# Side-chain preferences of an antibody Fv against a DUF91 domain-containing protein

The target is a DUF91 domain-containing protein from Cylindrospermopsis.

Target sequence, possibly a single domain, with residues cited without a prefix: MLFDYLLLSGCLLPNRYSYSENGVKIELQRQSGELILLFHIDDQSNRDCKFRRVLELDNQGMKMCDLIVFYAKDSTRNICFIELKGRDIETAIQQINNTYKYFHAKLNQSNACNLVPEVNTKACIVSRACVPIKPLDSYTSYKELKYNFGKENISISKSSSLDRFLRGLNYEPKGKKNRK

Starting Fv, numbered sequentially along its heavy (H:) and light (L:) chains: VH: DVQLQESGPSLVKPSQTLSLTCSVTGDPITNDFWSWIRKFPGNRLEYMGYVFSAGGAVYNPSLKSRISITRDTSKNQYYLDLNSVTTEDTATYYCANYSGDYWGQGTLVTVSA VL: DIVLTQSPATLSVTPGNSVSLSCRASQSVRLGVHWYQQKSHESPRLLIKYADFLHSGIPSRFSGSGSGTDFTLSINSVETEDFGMYFCQQIDRTPRTFGGGTKLEIK

Modelled complex:
């Protein structure tokens, strides 16, 4: 099973609910009944982390996102691919897309795809800076991200909203909005 | 500019193994996933599978007992082996990248006694 | 396997007119469909990715729409170079599958 490989890969940060990179920080506060597992999957300083090898990302310089977070509470199961970026959103999108592409291929090879429908797959880019980037819809990579994850399973925001996104609470379908 | 070219025999006898090569130029094959697709007489397309790593491939379940897709990064080539062919395997075989942006010209393989 | 049913099987059109080609999936495909054109003696050519994303280099007279199980390729003002076969493909589930195709021919 691919999730078994993630657990055994040596990339788990035990009892860790915070992470910083590139001037960007996430900090999660676990609530009662929650399981939160934080994996630093592209940690060059951690020689025990073998998840790059598990995904068979053998080529040096291949793009990979920073983190995977597994969230569980009651019947909810979320796996979130996370990149922490200062400013370059398009590169962050490409890193997530590439990590997901290999992850998805490995799942299909292992015949674990029957289990994937029971786990919600999410993507998150945590950015230090707000915006002023080209409209995201002009990026081919963003269109790909939307198709890989679904628009409702993508967050590009500051770290303060990550907790709600992992819990599935960030999506608030208010009453019908007036849109033209 | 990425280009793909199929090569291999145009005629294979029943029960033999069909072996094809796709030569890729313009990009290292380690930068993408690489597919085999075939088109039967009557315009039916079938996705056969793709290779994504040195030992990793994903196959159409209908072919899984007979198919192998492999790659050689030093030659920048990838391969199709289809075992125990029958006349029903007569088709035009294409190599293509994973997203379908680039296709080879296709090669007709006839399985006949 | 997800079965893609394309209709009509053959569509005759006078150049300059507009057409719509249908692709229906046997179950919902969240990633949408890709659309390909294949002319005689040529390889498939990618037109539309993910139901509605026009591929680089494809004329703007081509467009795609739809979600769930129902997808449409539209060609505004058909040109003589547009005649040939059109296939939809789903990439949502393994194995990836293609529709049976629609032949676009001159009336």

All structures and effects described here are computational predictions, and none has been checked by experiment.

## The heavy chain against the helix at Ala105

The first design, H:Y50I/H:A57G in CDR-H2, is predicted to impair binding severely. In the starting design, H:Tyr50 rests against Ala105 on a target helix and H:Ala57 grazes Gln109, whereas the variant has no reliable placement. Lost aromatic packing or a more flexible loop could be responsible, and the starting design remains the incumbent.

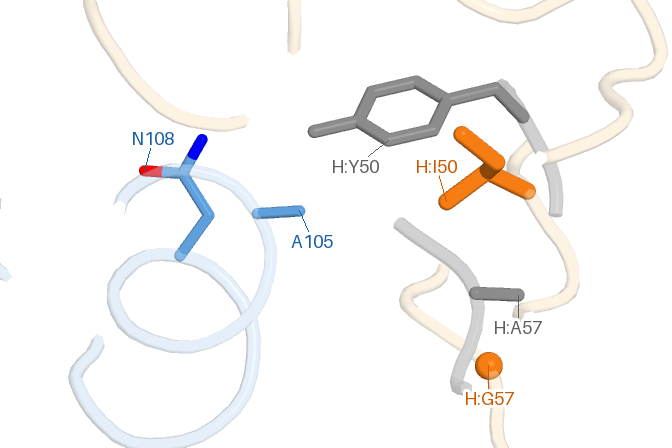
H:Y50I/H:A57G near Ala105 and Asn108, with old side chains gray, new ones orange and target residues blue. Only one of the repeated predictions is pictured each time, with dashes for its possible hydrogen bonds; the description keeps to bonds found in a majority of the models.

With H:F33M/H:S99N, binding is predicted to improve, and both changes are kept. In CDR-H1, H:Met33 meets Lys101, Tyr102 and Ala105 as the phenylalanine did, while H:Asn99 in CDR-H3 brushes Lys101 where serine had no stable contact. H:Tyr50 also gains a hydrogen bond to the Ala105 backbone. Flexible methionine may let the helix settle more closely, although neither change can be credited alone.

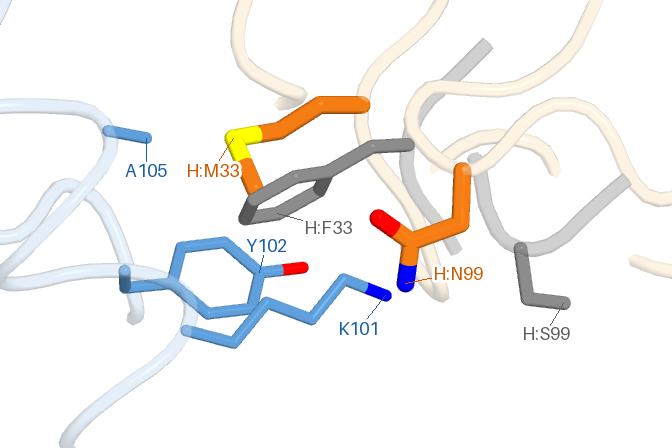
H:F33M/H:S99N beside target residues Lys101, Tyr102 and Ala105.

H:A54N/L:Y50W leaves predicted binding essentially unchanged. H:Asn54 adds hydrogen bonds to Glu56, against which alanine only packed, and L:Trp50 in CDR-L2 extends the packing from Tyr147 to Glu144. Losses elsewhere, including the contact of H:Phe52 with Tyr102, may offset these gains. The incumbent stays.

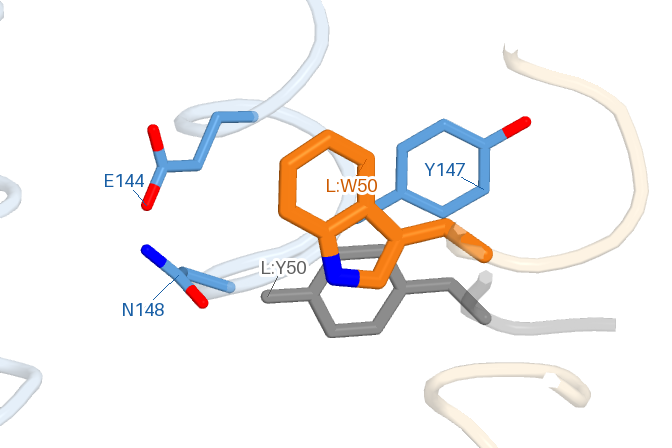
L:Y50W with Glu144, Tyr147 and Asn148 of the target.

The design H:Y50R/H:F52D is predicted to impair binding greatly. In the incumbent, both aromatic rings lie against Ala105, and H:Phe52 also touches Glu56, Tyr102 and Lys106. No dependable complex emerges with the charged replacements, plausibly because charges are costly to bury against an alanine.

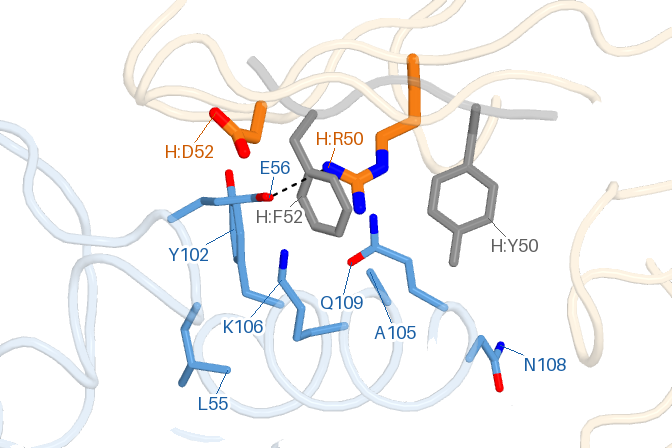
H:Y50R/H:F52D among target residues including Glu56, Tyr102, Ala105 and Lys106.

## The light-chain loops and CDR-H2

L:R30K, in CDR-L1, is predicted to impair binding. L:Arg30 hydrogen-bonds to Tyr100 and the Asn148 backbone, whereas lysine only skims Thr121. Since the charge is conserved, the reach and multiple donors of the guanidinium group probably matter.

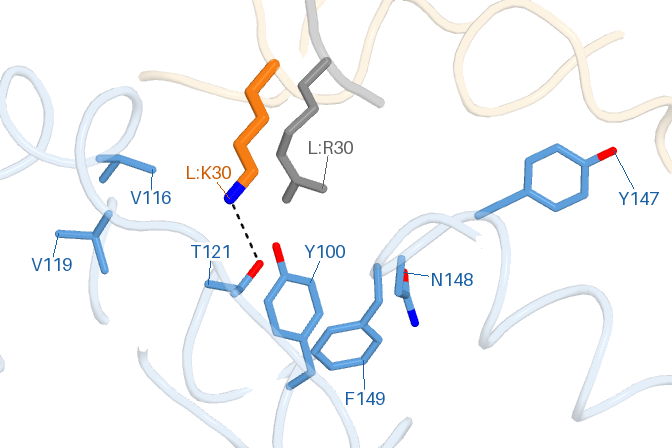
L:R30K near Tyr100, Thr121, Tyr147 and Asn148 of the target.

Introducing H:Y50L/H:S53N is also predicted to impair binding. Leucine retains neither the packing nor the hydrogen bond of H:Tyr50 at Ala105. H:Asn53 gains a backbone hydrogen bond to Glu56, which serine hardly reached, but this apparently does not compensate.

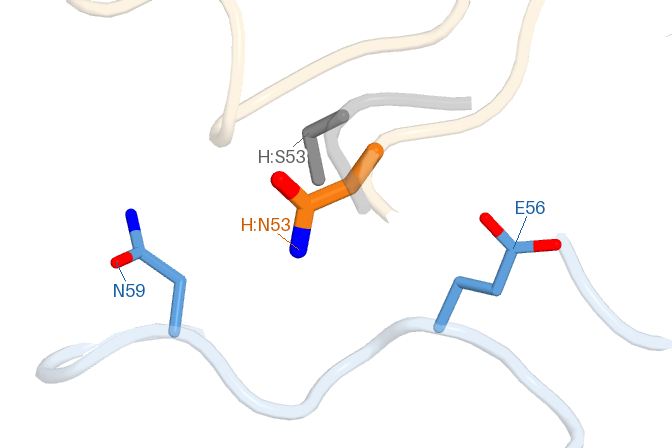
H:S53N beside target residues Glu56 and Asn59.

H:F52Y/L:R30Y is predicted to impair binding sharply. The changes add a hydroxyl to the ring lying between Glu56 and the Ala105 helix, and remove the arginine that bonds to Tyr100 and Asn148. The variant cannot be positioned reliably, so contacts cannot apportion the loss.

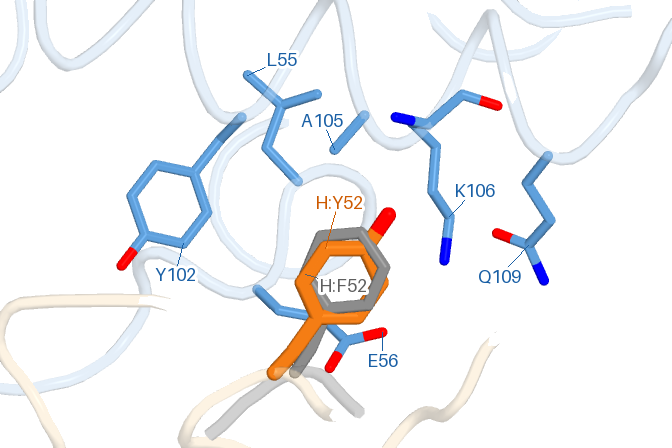
H:F52Y surrounded by target residues Glu56, Tyr102, Ala105 and Lys106.

For H:F52Y/L:T94N, the prediction is again greatly impaired binding. Here L:Arg30 is retained, and the second change replaces a CDR-L3 threonine that leans on Asn108. The bound arrangement is again uncertain, casting suspicion on the shared tyrosine, whose hydroxyl may lack room or a bonding partner.

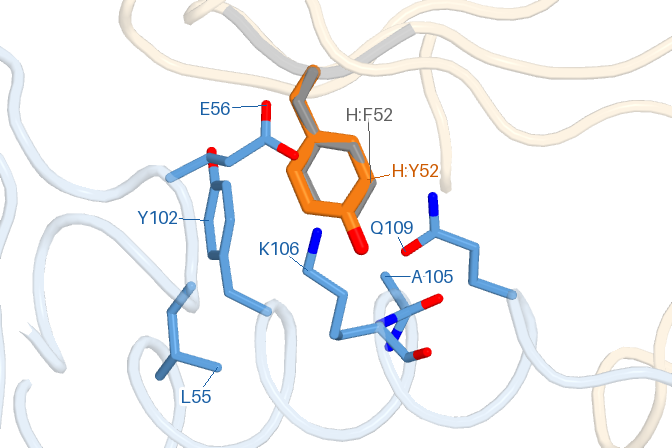
H:F52Y with nearby target residues, including Leu55, Glu56, Lys106 and Gln109.

## The target loop around Asn59

H:S53K is predicted to improve binding, and this design becomes the incumbent. Serine made only glancing contact with Glu56 and Asn59. H:Lys53 lies along Glu56 with a backbone hydrogen bond, forms a salt bridge with Asp58 and hydrogen-bonds to Asn59, which also gains bonds from H:Thr30. A long, positively charged side chain appears well suited to this acidic loop.

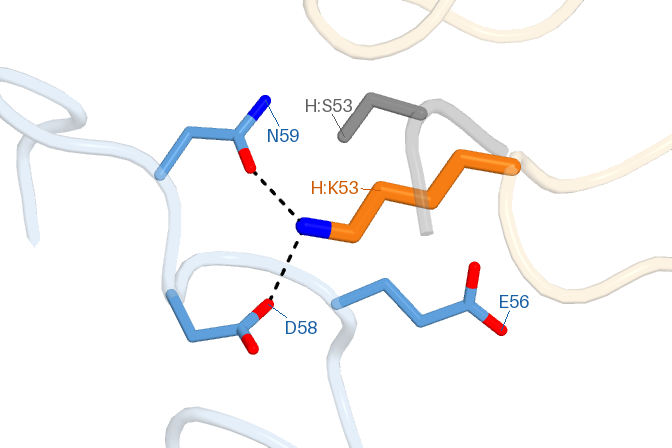
H:S53K facing Glu56, Asp58 and Asn59 of the target.

The CDR-H1 change H:N31R has no appreciable effect on predicted binding and is not kept. Arginine exchanges the asparagine's hydrogen bond to Asn59 for one to the Gln60 backbone, while the backbone bond to Tyr102 persists. H:Thr30 loses its backbone bond to Asn59, and the trade seems roughly even.

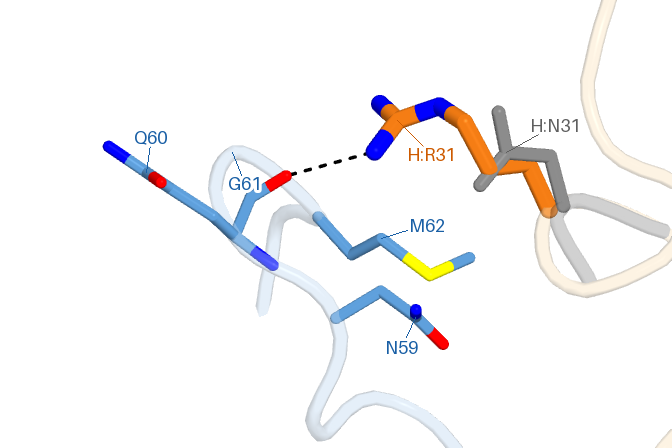
H:N31R alongside the target segment from Asn59 to Met62.

## The helical surfaces at Ala105 and Tyr147

H:F52Y/L:R30S is predicted to impair binding severely. Serine is probably too short to replace the bonds of L:Arg30, and no trustworthy complex shows whether tyrosine preserves the packing of H:Phe52. H:F52Y has now fared badly with three different partners, which implicates it without isolating it.

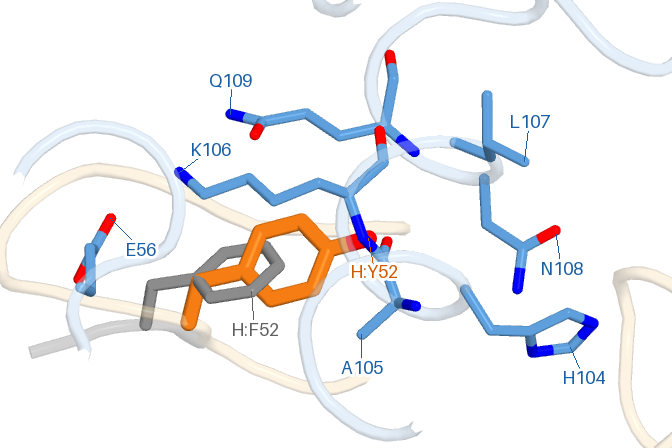
H:F52Y, laid onto the earlier design's pose, near target residues Glu56, Ala105, Lys106 and Gln109.

On its own, H:Y50K is predicted to impair binding greatly. Lysine still hydrogen-bonds to the Ala105 backbone but loses the ring's packing, and H:Val58 and L:Thr94 both lose contacts with Asn108. The hydrogen bond alone therefore seems insufficient without the aromatic surface.

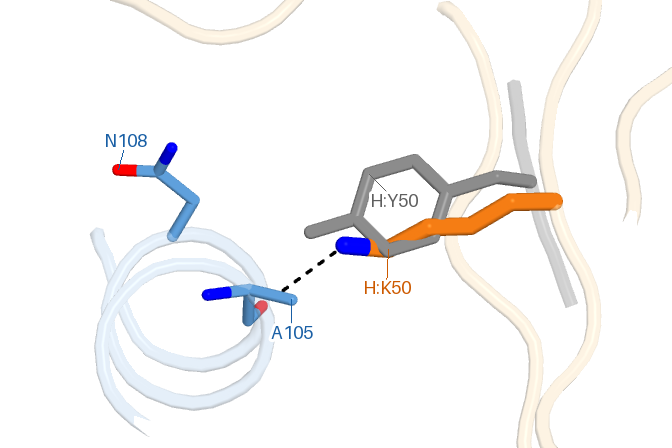
H:Y50K next to Ala105 and Asn108 of the target.

The light-chain pair L:L31E/L:F53D is predicted to improve binding and is carried forward. In CDR-L1, leucine packed against His104 and Asn148, whereas L:Glu31 just reaches Tyr147. In CDR-L2, phenylalanine covered Thr140 and Tyr147, whereas L:Asp53 sits against Lys143. L:Arg30 leaves Tyr100 to pack against and hydrogen-bond with Tyr147. The gain may reflect this rearrangement or the added negative charge near Lys143, and the two changes cannot be separated.

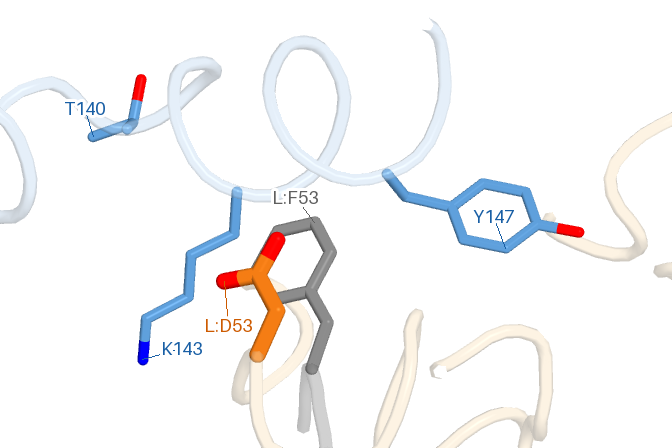
L:F53D with target residues Thr140, Lys143 and Tyr147.

Binding is predicted to be strongly impaired by H:F52L/H:Y98D. H:Leu52 keeps contact with Glu56 but gives up Ala105, Lys106 and Gln109, and H:Tyr50 also loses its hold on Ala105. In CDR-H3, H:Asp98 adds a salt bridge to the packing that tyrosine made with Lys101, but this seemingly cannot make up for the lost contacts along the helix.

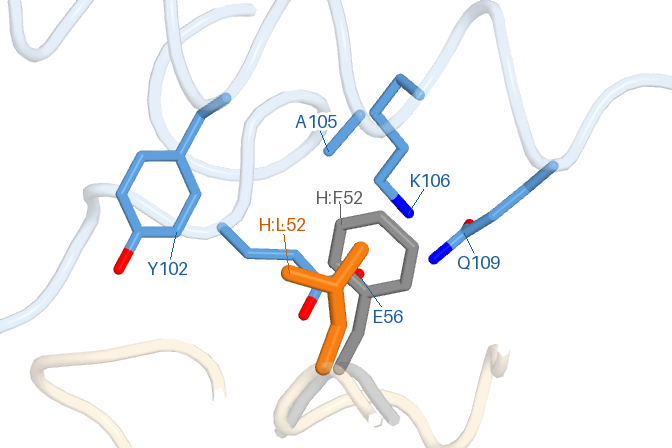
H:F52L among Glu56, Tyr102, Ala105, Lys106 and Gln109 of the target.

H:Y50G/H:G56D is predicted to impair binding by a wide margin. Glycine removes the side chain that engaged Ala105, while aspartate adds bulk and charge where H:Gly56 lightly touched Gln109. The variant has no well-defined binding mode, but the loss agrees with every other replacement of H:Tyr50.

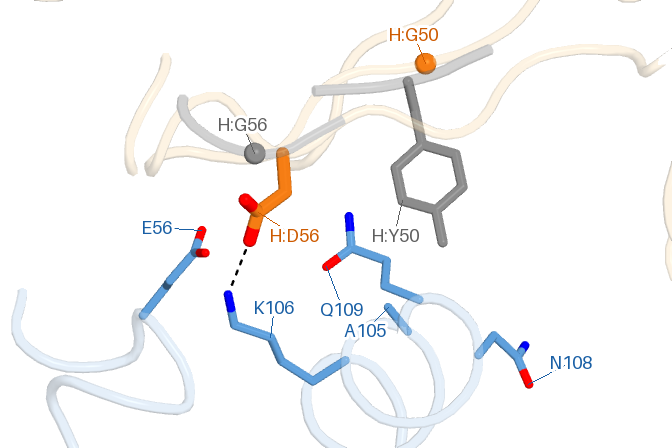
H:Y50G/H:G56D near target residues Glu56, Ala105, Asn108 and Gln109.

## The charged residues Glu56, Asp58 and Lys143

The combination H:A54V/L:D52E is predicted to impair binding greatly. H:Ala54 packs against Glu56 and makes a backbone hydrogen bond to it, whereas valine scarcely touches it. L:Glu52 preserves the aspartate's salt bridge with Lys143 but loses its packing and backbone bond. Both larger side chains may disturb a close fit, and either could dominate.

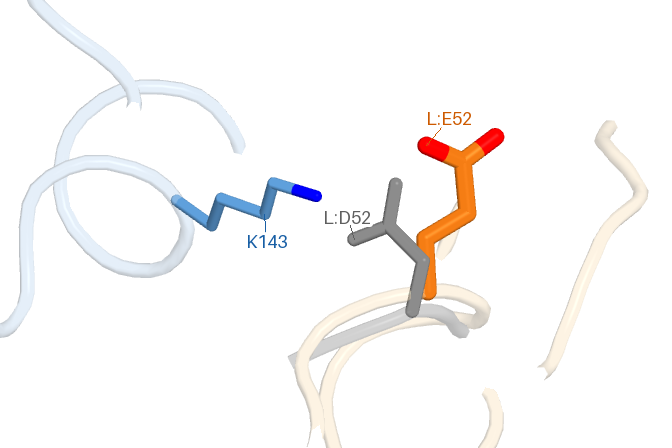
L:D52E beside Lys143 of the target.

H:K53Y is predicted to impair binding. Tyrosine still lies against Glu56 and bonds to the Asp58 backbone, but the salt bridge and the hydrogen bonds to Glu56 and Asn59 disappear. Extra packing by nearby heavy-chain residues does not restore the loss, supporting a role for the lysine's charge.

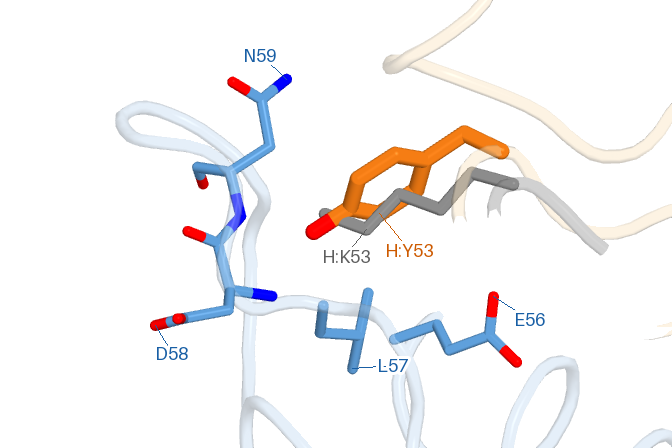
H:K53Y against the target segment from Glu56 to Asn59.

## The assembled interface

The best design carries H:F33M/H:S53K/H:S99N/L:L31E/L:F53D, which together are predicted to improve binding greatly over the start, with a confidently modelled interface.

Final sequence: VH: DVQLQESGPSLVKPSQTLSLTCSVTGDPITNDMWSWIRKFPGNRLEYMGYVFKAGGAVYNPSLKSRISITRDTSKNQYYLDLNSVTTEDTATYYCANYNGDYWGQGTLVTVSA VL: DIVLTQSPATLSVTPGNSVSLSCRASQSVREGVHWYQQKSHESPRLLIKYADDLHSGIPSRFSGSGSGTDFTLSINSVETEDFGMYFCQQIDRTPRTFGGGTKLEIK

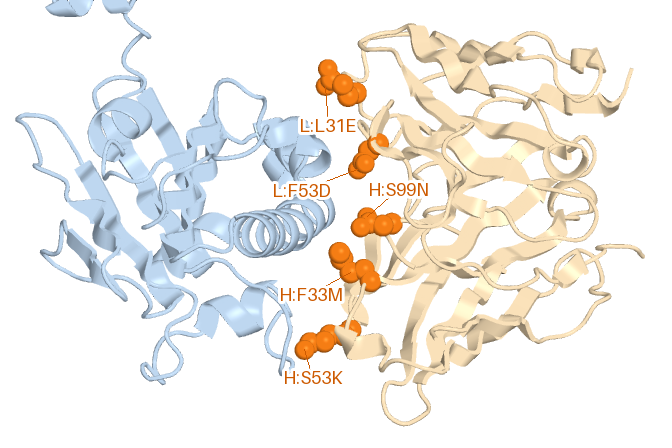
The final complex, with the target pale blue, the binder pale orange and side chains that differ from the start as orange spheres.

The predictions favor an aromatic core against the Ala105 helix, with H:Tyr50 supplying both a ring and a hydrogen bond, and H:Phe52 spanning from the helix to Glu56. H:Met33 and H:Tyr98 pack against Lys101, which pairs with H:Asp32. The acidic loop favors a long cation at H:Lys53, supported by hydrogen bonds from H:Thr30 and H:Asn31 to Asn59. On the light chain, the preferred arrangement places L:Arg30 and L:Tyr50 against Tyr147 and the short acid L:Asp52 against Lys143, with L:Glu31 and L:Asp53 favored as a pair.

The same predictions argue against replacing H:Tyr50, H:Phe52 or L:Arg30, even with similar residues, although the evidence for H:Phe52 comes entirely from paired changes. They also disfavor tyrosine in place of H:Lys53 and the combination of H:Val54 with L:Glu52. An added hydrogen bond or salt bridge is not expected to help when it comes at the cost of the aromatic packing at Ala105.